Q: A phenylalanine sits beside a proline in a loop of the target, a DUF4280 domain-containing protein from Myroides odoratus. What does a nanobody need to bind there?

Target: MKKQTSIPSPSVSEFIVCSGAQCTCTGNPSLFPELRISTHKKYYANAVDKLIATIEDTQFVEGPSPFKTCKHKKGYDKSCLYQPLGFWKVEANADFPSIGERDILTETGTLECVMGGTISIHHHGQVITV

Starting nanobody: QVQLQESGGGLVQAGGSLRLSCAASGSIDSILSMGWYRQAPGKEREQVAGINSRGRTRYADSVKGRFTISRDNDTVYLQMNSLKPEDTAVYYCAALALSPGRYLKIERYWGQGTQVTVSS

Computed backbone of the complex, before any changes:
Amino acid sequence: MKKQTSIPSPSVSEFIVCSGAQCTCTGNPSLFPELRISTHKKYYANAVDKLIATIEDTQFVEGPSPFKTCKHKKGYDKSCLYQPLGFWKVEANADFPSIGERDILTETGTLECVMGGTISIHHHGQVITV
Amino acid sequence: QVQLQESGGGLVQAGGSLRLSCAASGSIDSILSMGWYRQAPGKEREQVAGINSRGRTRYADSVKGRFTISRDNDTVYLQMNSLKPEDTAVYYCAALALSPGRYLKIERYWGQGTQVTVSS
Repeated sequence: MKKQTSIPSPSVSEFIVCSGAQCTCTGNPSLFPELRISTHKKYYANAVDKLIATIEDTQFVEGPSPFKTCKHKKGYDKSCLYQPLGFWKVEANADFPSIGERDILTETGTLECVMGGTISIHHHGQVITV
Repeated sequence: QVQLQESGGGLVQAGGSLRLSCAASGSIDSILSMGWYRQAPGKEREQVAGINSRGRTRYADSVKGRFTISRDNDTVYLQMNSLKPEDTAVYYCAALALSPGRYLKIERYWGQGTQVTVSS
């Protein structure tokens, strides 16, 4: 992607993902399972119960078949066989913003599944507190 | 707001060394990490090196062992050794900072870029 070079300015503004975030998969785009934050218990968004997600948080609250079905599978058995290929990739992660020793997940994150699905952030999970 | 000022680019023979500097100003307490990107003509921008507020570093595979990023307060440096013609690019300083507000955001700020040319 070409970058403007003559008058640089802030080019990215991305919400941080936290507990309560919902994901979607191209294999079943009708379901939005909740991302489980398990890589730390230290860093919170604006609310005391909203742990900030890292790129290593690749599990779901719903368990090992979070999308139930997968249209990328061939044959009669369309059950979700979720296995991530590595960690989340984020567009803004070119500098590695860290929480402790882990990179932060932002709403641009994508994650590939071995069955051919692409998982992305449907909702970042942050809430406004008063 | 974060403002970034780069310096230290130039022309150098293959095998030579160059040191880039980037001074940050403005809301520097909100900076999570700083780093260097480069973009050669006709190629996509790539991250070269990064350093976070705790001093942890990251490098692109193409520069490991040759480039070293370091930080002294609000200034970040890129020491480039054993330079090759394929290192020729515009080098950009970048910072990722927390945005103030009711939602937490990460914003990326760029310097103006500095040309590095490695002749064979």

A: The structures and binding changes here are all computed, with none measured. Numbering runs sequentially along each chain, and replacements are always in the binder.

Q: Is binding impaired by Leu32Val/Asn52Ile?

A: Yes, it is predicted to be impaired. Val32 in CDR1 still rests on target Pro97, but Ile52 in CDR2 loses asparagine's hydrogen bond to target Ser98 and its packing on Phe96, and the pose shifts. Losing that polar side chain may be the cost.

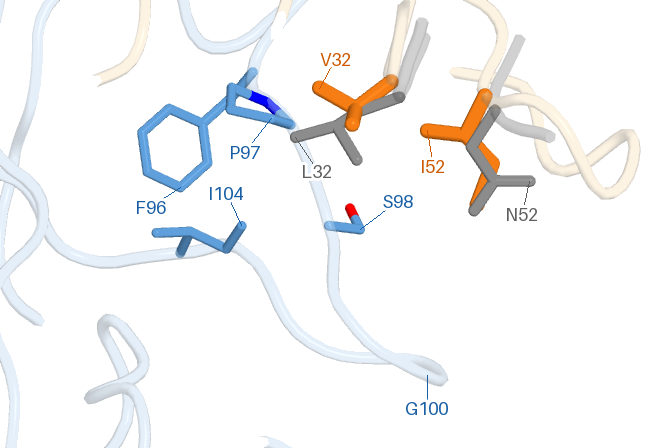
Leu32Val/Asn52Ile near target Phe96, Pro97 and Ser98, with old side chains gray, new ones orange and target residues blue. The close-ups each come from a single predicted structure, whose polar contacts are dashed; the discussion ignores those that don't recur across predictions.

Q: Should I prioritize Arg54Thr/Leu98Arg when choosing binders to make?

A: No, predicted binding falls. The shorter Thr54 in CDR2 only grazes target Gly100, where arginine packs, while Arg98 in CDR3 finds no steady partner. Either could be responsible.

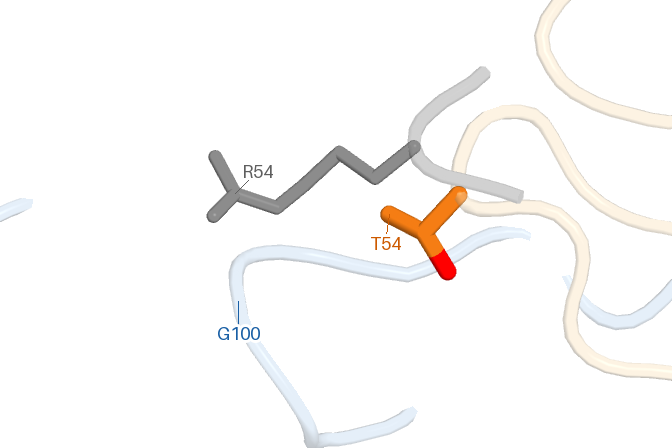
Arg54Thr beside target Gly100.

Q: Is the Ser33Met/Arg102Tyr mutant a worse binder than the current lead?

A: Yes, it is predicted to be far worse. In the lead, Ser33 lies close to target residues 95 to 97, and Arg102 contacts target Asn46 and Ile128. The mutant cannot be placed reliably, so contacts cannot explain the drop.

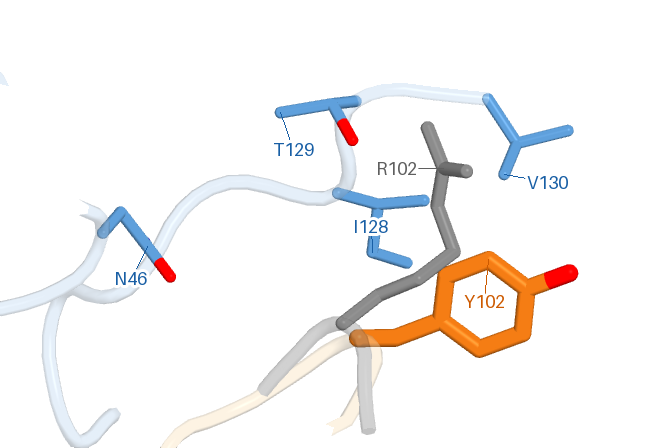
Arg102Tyr with target Asn46 and Ile128.

Q: What happens to binding with Gly50Leu/Arg56Tyr?

A: It is expected to stay about level, so the lead stands. Leu50 adds packing against target Asp95 and Phe96, while Tyr56 loses most of arginine's contact with Phe96 and its bond to target Glu101. Gain and loss may cancel.

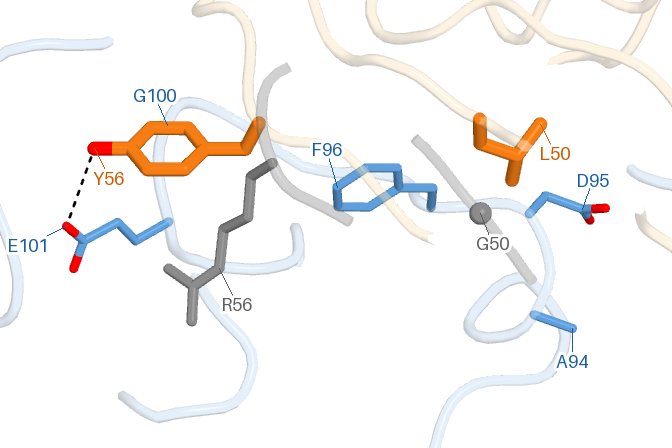
Gly50Leu/Arg56Tyr around target Asp95, Phe96 and Glu101.

Q: Tighter or looser after Arg58Ser/Tyr103Trp?

A: Looser, in the prediction. Trp103 covers the same target residues as tyrosine, whereas Ser58 trades a salt bridge with target Asp103 for a bond to the backbone of Ala94. The lost charge pair is a plausible cause, though not isolated.

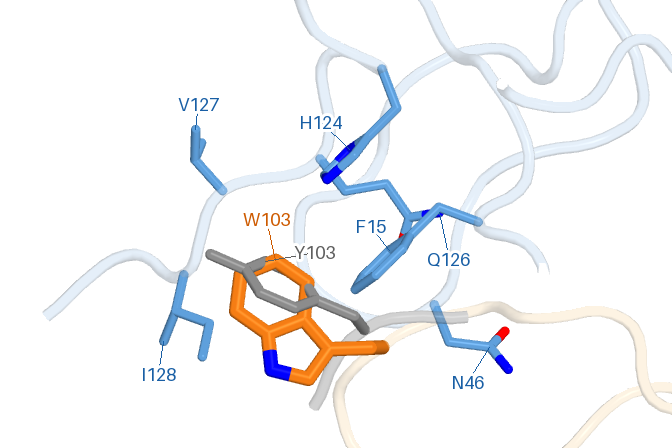
Tyr103Trp against target Phe15, His124 and Ile128.

Q: Is binding lost with Pro100Arg?

A: No, predicted binding improves, and this mutant becomes the current lead. Proline has no steady target contact, but the long, polar arginine reaches from CDR3 to hydrogen-bond with target Tyr43. The binder's Gly101 also gains a backbone bond to target Asn46, perhaps because the loop is freer.

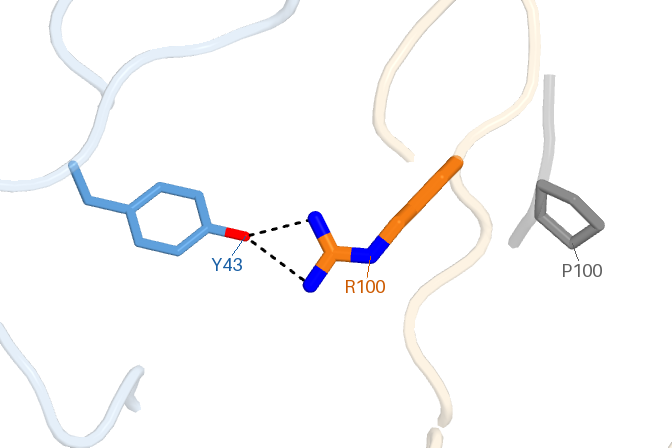
Pro100Arg beside target Tyr43.

Q: Is binding impaired by Leu32Ala/Ile106Leu?

A: Not at all; modelled binding is enhanced, and both carry forward. The pose shifts, and position 32 moves from target Ala94 and Phe96 to Pro97, bonding backbone to backbone with Ser98. A smaller side chain may allow that approach. Leu106 keeps the backbone pairing with target Glu14 and exchanges packing on Ile16 for Pro97.

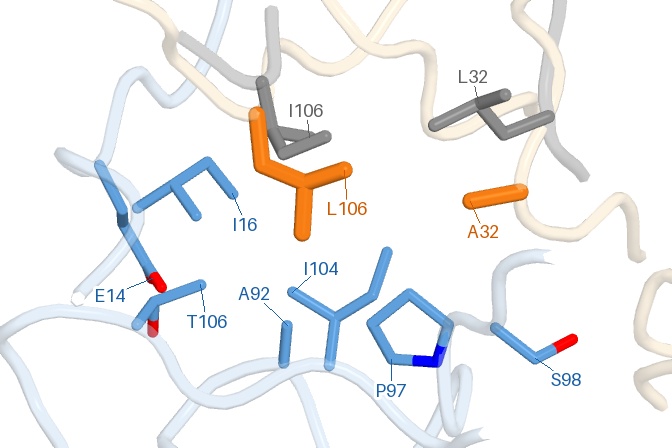
Leu32Ala/Ile106Leu among target Glu14, Pro97 and Ser98.

Q: Does Arg54Glu/Arg58Phe deserve priority?

A: No, computed binding falls. Phe58 still meets target Phe96, but Glu54 loses the salt bridge to target Asp103 and lies against Glu101, where like charges may repel. Bonds to target Ser98 also disappear.

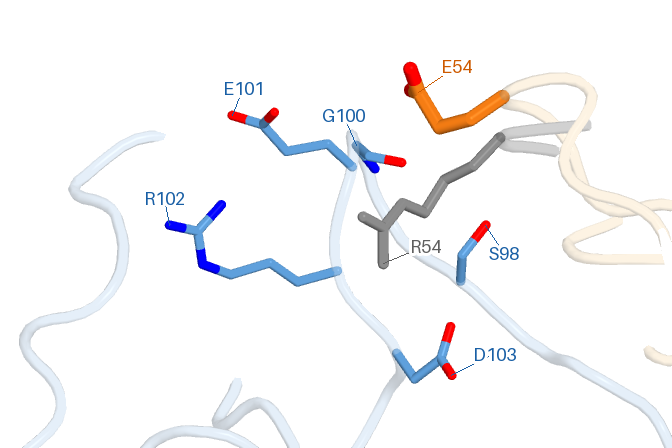
Arg54Glu near target Glu101 and Asp103.

Q: Does Ile51Tyr/Leu96Val/Tyr103Asp bind worse than the current lead?

A: Yes, far worse by prediction. Position 51 has no steady contact either way, and Val96 keeps leucine's partners. The binder's Asp103, however, retains only target Phe15, losing His124, Gln126 and Ile128. A short, charged group probably cannot cover this patch as a ring does.

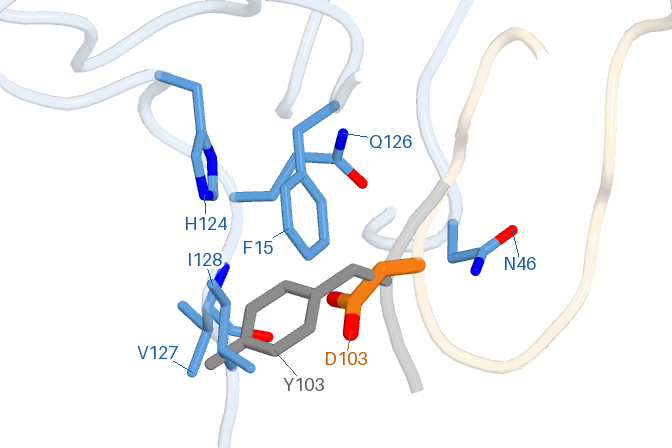
Tyr103Asp facing target Phe15, His124, Gln126 and Ile128.

Q: What happens when the binder carries Leu98Pro/Arg102Ile/Tyr103Val?

A: Binding is expected to deteriorate sharply. In the lead, these CDR3 residues touch target Ile16, Ile128 and the Phe15 patch. Removing the ring or constraining the backbone could matter, but there is no dependable pose to show it.

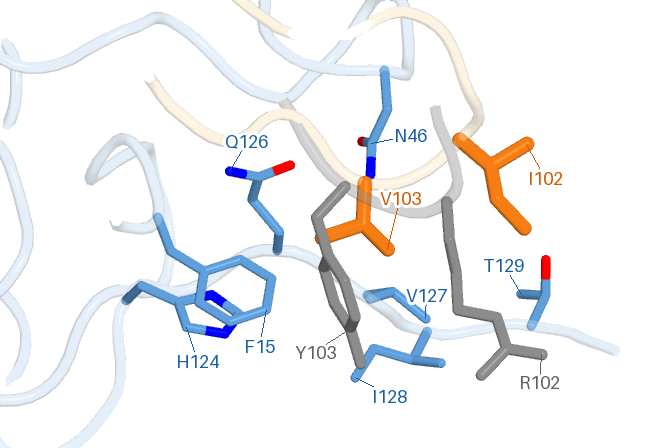
Arg102Ile/Tyr103Val with target Phe15, Asn46 and Ile128.

Q: Tighter or looser with Ala32Asp/Gly50Phe?

A: Looser, as modelled. Asp32 hydrogen-bonds to target Ser98 but gives up alanine's backbone pairing there and its packing on Pro97. Phe50 reaches target Asp95 and Phe96, yet the binder's Asn52 loses contacts with that loop. Charge or bulk may disturb the fit.

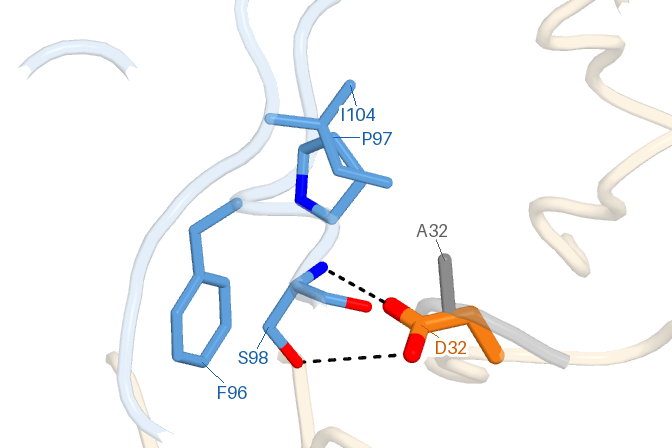
Ala32Asp beside target Pro97 and Ser98.

Q: Is binding lost with Leu96Pro?

A: Yes, predicted binding declines steeply. Proline still touches target Asp95 and Pro97, but the binder's Ala32 and Asn52 lose their bonds to the target backbone. Lacking a backbone NH, proline may distort the base of CDR3 and unsettle neighbouring loops.

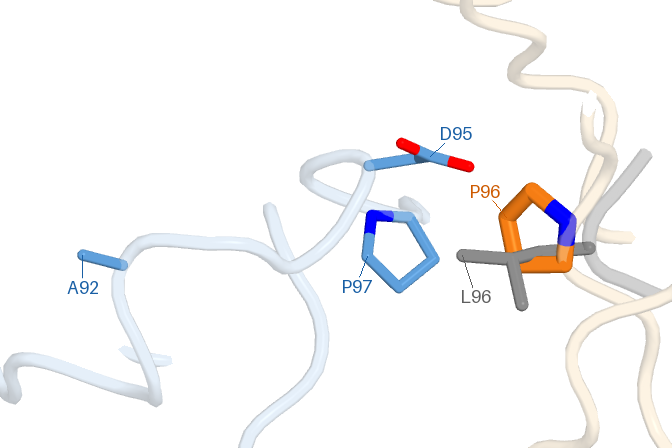
Leu96Pro against target Asp95 and Pro97.

Q: Is binding impaired by Gly50Pro/Arg102Leu/Leu104Val?

A: No, it is predicted to be enhanced, and all three join the lead. Pro50 settles against target Asp95 and Phe96, apparently filling space that glycine leaves. Leu102 keeps contact with target Ile128 and adds a backbone bond to Asn46, while Val104 preserves the backbone bonds to target Ile16 and Gln126. No one replacement can take the credit.

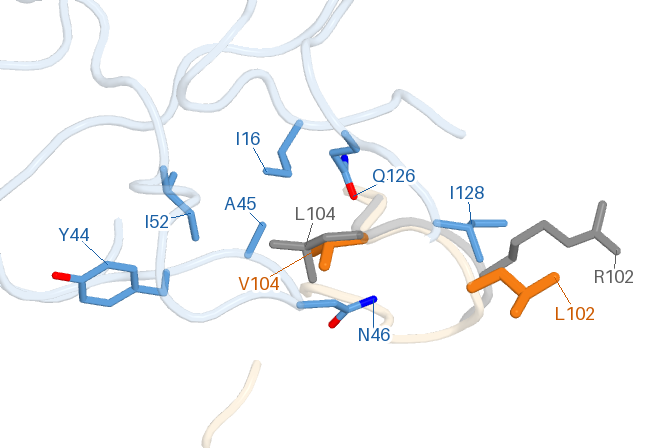
Arg102Leu/Leu104Val near target Ile16, Asn46 and Ile128.

Q: Should I prioritize Arg54Phe/Arg100Ala?

A: There is no particular reason; predicted binding is about unchanged, and the lead stays. Phe54 loses the salt bridge to target Asp103, and Ala100 loses bonds to target Tyr44 and Ala45. The contacts do not explain why this costs so little.

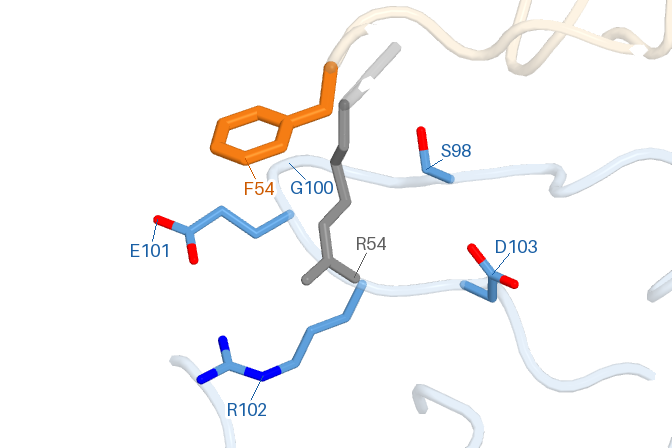
Arg54Phe near target Glu101 and Asp103.

Q: Is Arg54Leu alone worse than the current lead?

A: No, it is modelled to bind about the same, and is not kept. Leucine still leans on target Glu101, without the bond to its backbone or the bridge to Asp103. That charge pair appears dispensable here.

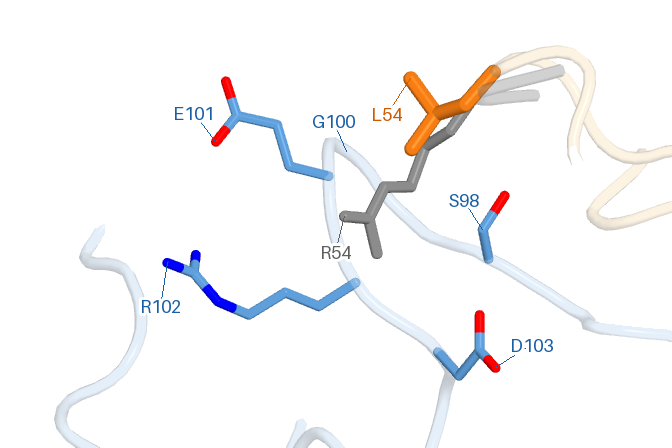
Arg54Leu beside target Glu101 and Asp103.

Q: What happens to binding with Ser33Gln/Ser53Asp?

A: It is expected to deteriorate. Gln33 keeps the contacts with target Asp95, and Asp53 still bonds to target Ser98 and Gly100, though no longer through its own backbone. The binder's framework Gln47 lets go of target Ala94. Larger side chains may fit less well here.

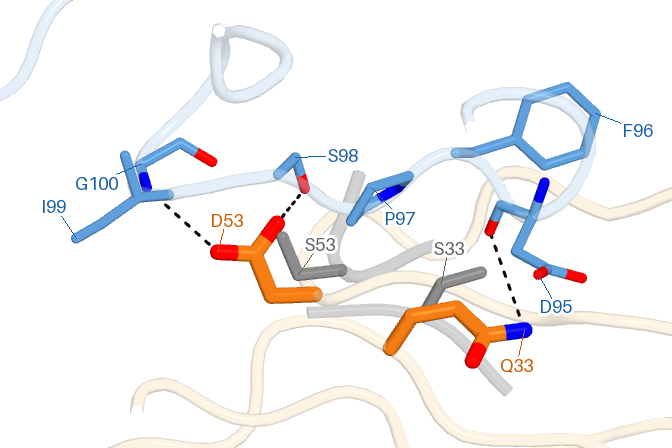
Ser33Gln/Ser53Asp along target Asp95, Ser98 and Gly100.

Q: Tighter or looser after Arg54Gly/Arg108Gln?

A: Tighter, by prediction, and both are kept. Salt bridges to target Asp103 and Asp95 go, but Gly54 pairs its backbone with target Gly100, perhaps helped by glycine's flexibility. Gln108 keeps the backbone bond to target Val12 and adds packing there. Their contributions cannot be separated.

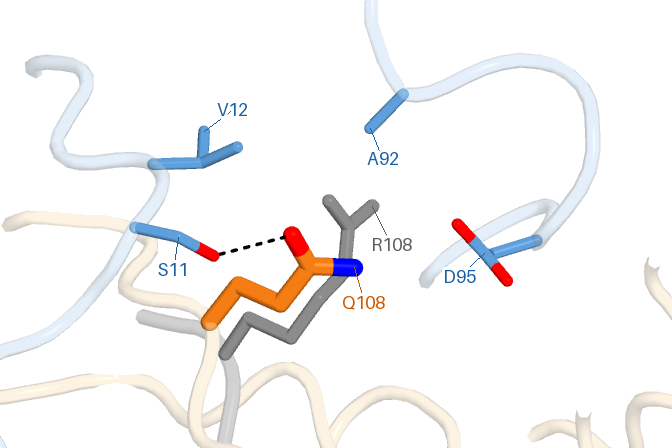
Arg108Gln near target Val12 and Asp95.

Q: Is binding lost with Asn52Leu/Ser53Ala?

A: Yes, computed binding declines greatly. Asn52 and Ser53 hydrogen-bond along target Phe96, Ser98 and Gly100, whereas their nonpolar replacements hold no steady contact and the pose shifts. This polar pair probably anchors CDR2.

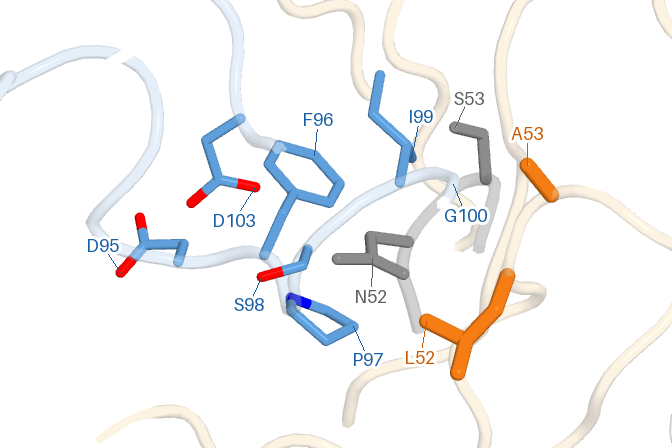
Asn52Leu/Ser53Ala with target Phe96, Ser98 and Gly100.

Q: Which design comes out best?

A: The one carrying Leu32Ala/Gly50Pro/Arg54Gly/Pro100Arg/Arg102Leu/Leu104Val/Ile106Leu/Arg108Gln. It is predicted to bind far better than the start, with a confidently modelled interface.

Its sequence: QVQLQESGGGLVQAGGSLRLSCAASGSIDSIASMGWYRQAPGKEREQVAPINSGGRTRYADSVKGRFTISRDNDTVYLQMNSLKPEDTAVYYCAALALSRGLYVKLEQYWGQGTQVTVSS

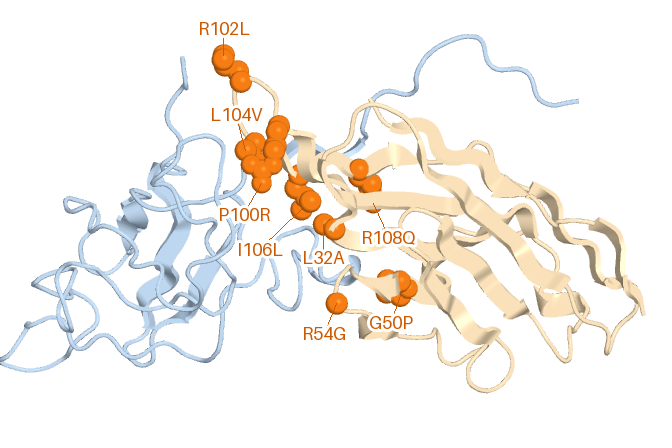
The whole final complex, with the target pale blue, the binder pale orange and side chains that differ from the start as orange spheres.

Q: So what does this target want from a binder?

A: The predictions favor two grips. In one, binder positions 104, 106 and 108 pair their backbones with target Ile16, Glu14 and Val12, with aliphatic side chains at 104 and 106, while an aromatic ring at binder 103 covers target Phe15, His124 and Ile128.

In the other, the binder surrounds the target's Phe96 loop, with small residues at 32 and 33, proline at 50, hydrogen-bonding asparagine and serine at 52 and 53, and leucine at 96. Arginine at binder 100 helps when introduced but later seems dispensable, and position 54 needs no positive charge.

The predictions disfavor proline at binder 96, nonpolar residues at 52, loss of the ring at 103, and acidic residues at 32, 53 or 54. Apart from the proline, these warnings come from combined replacements and are less certain.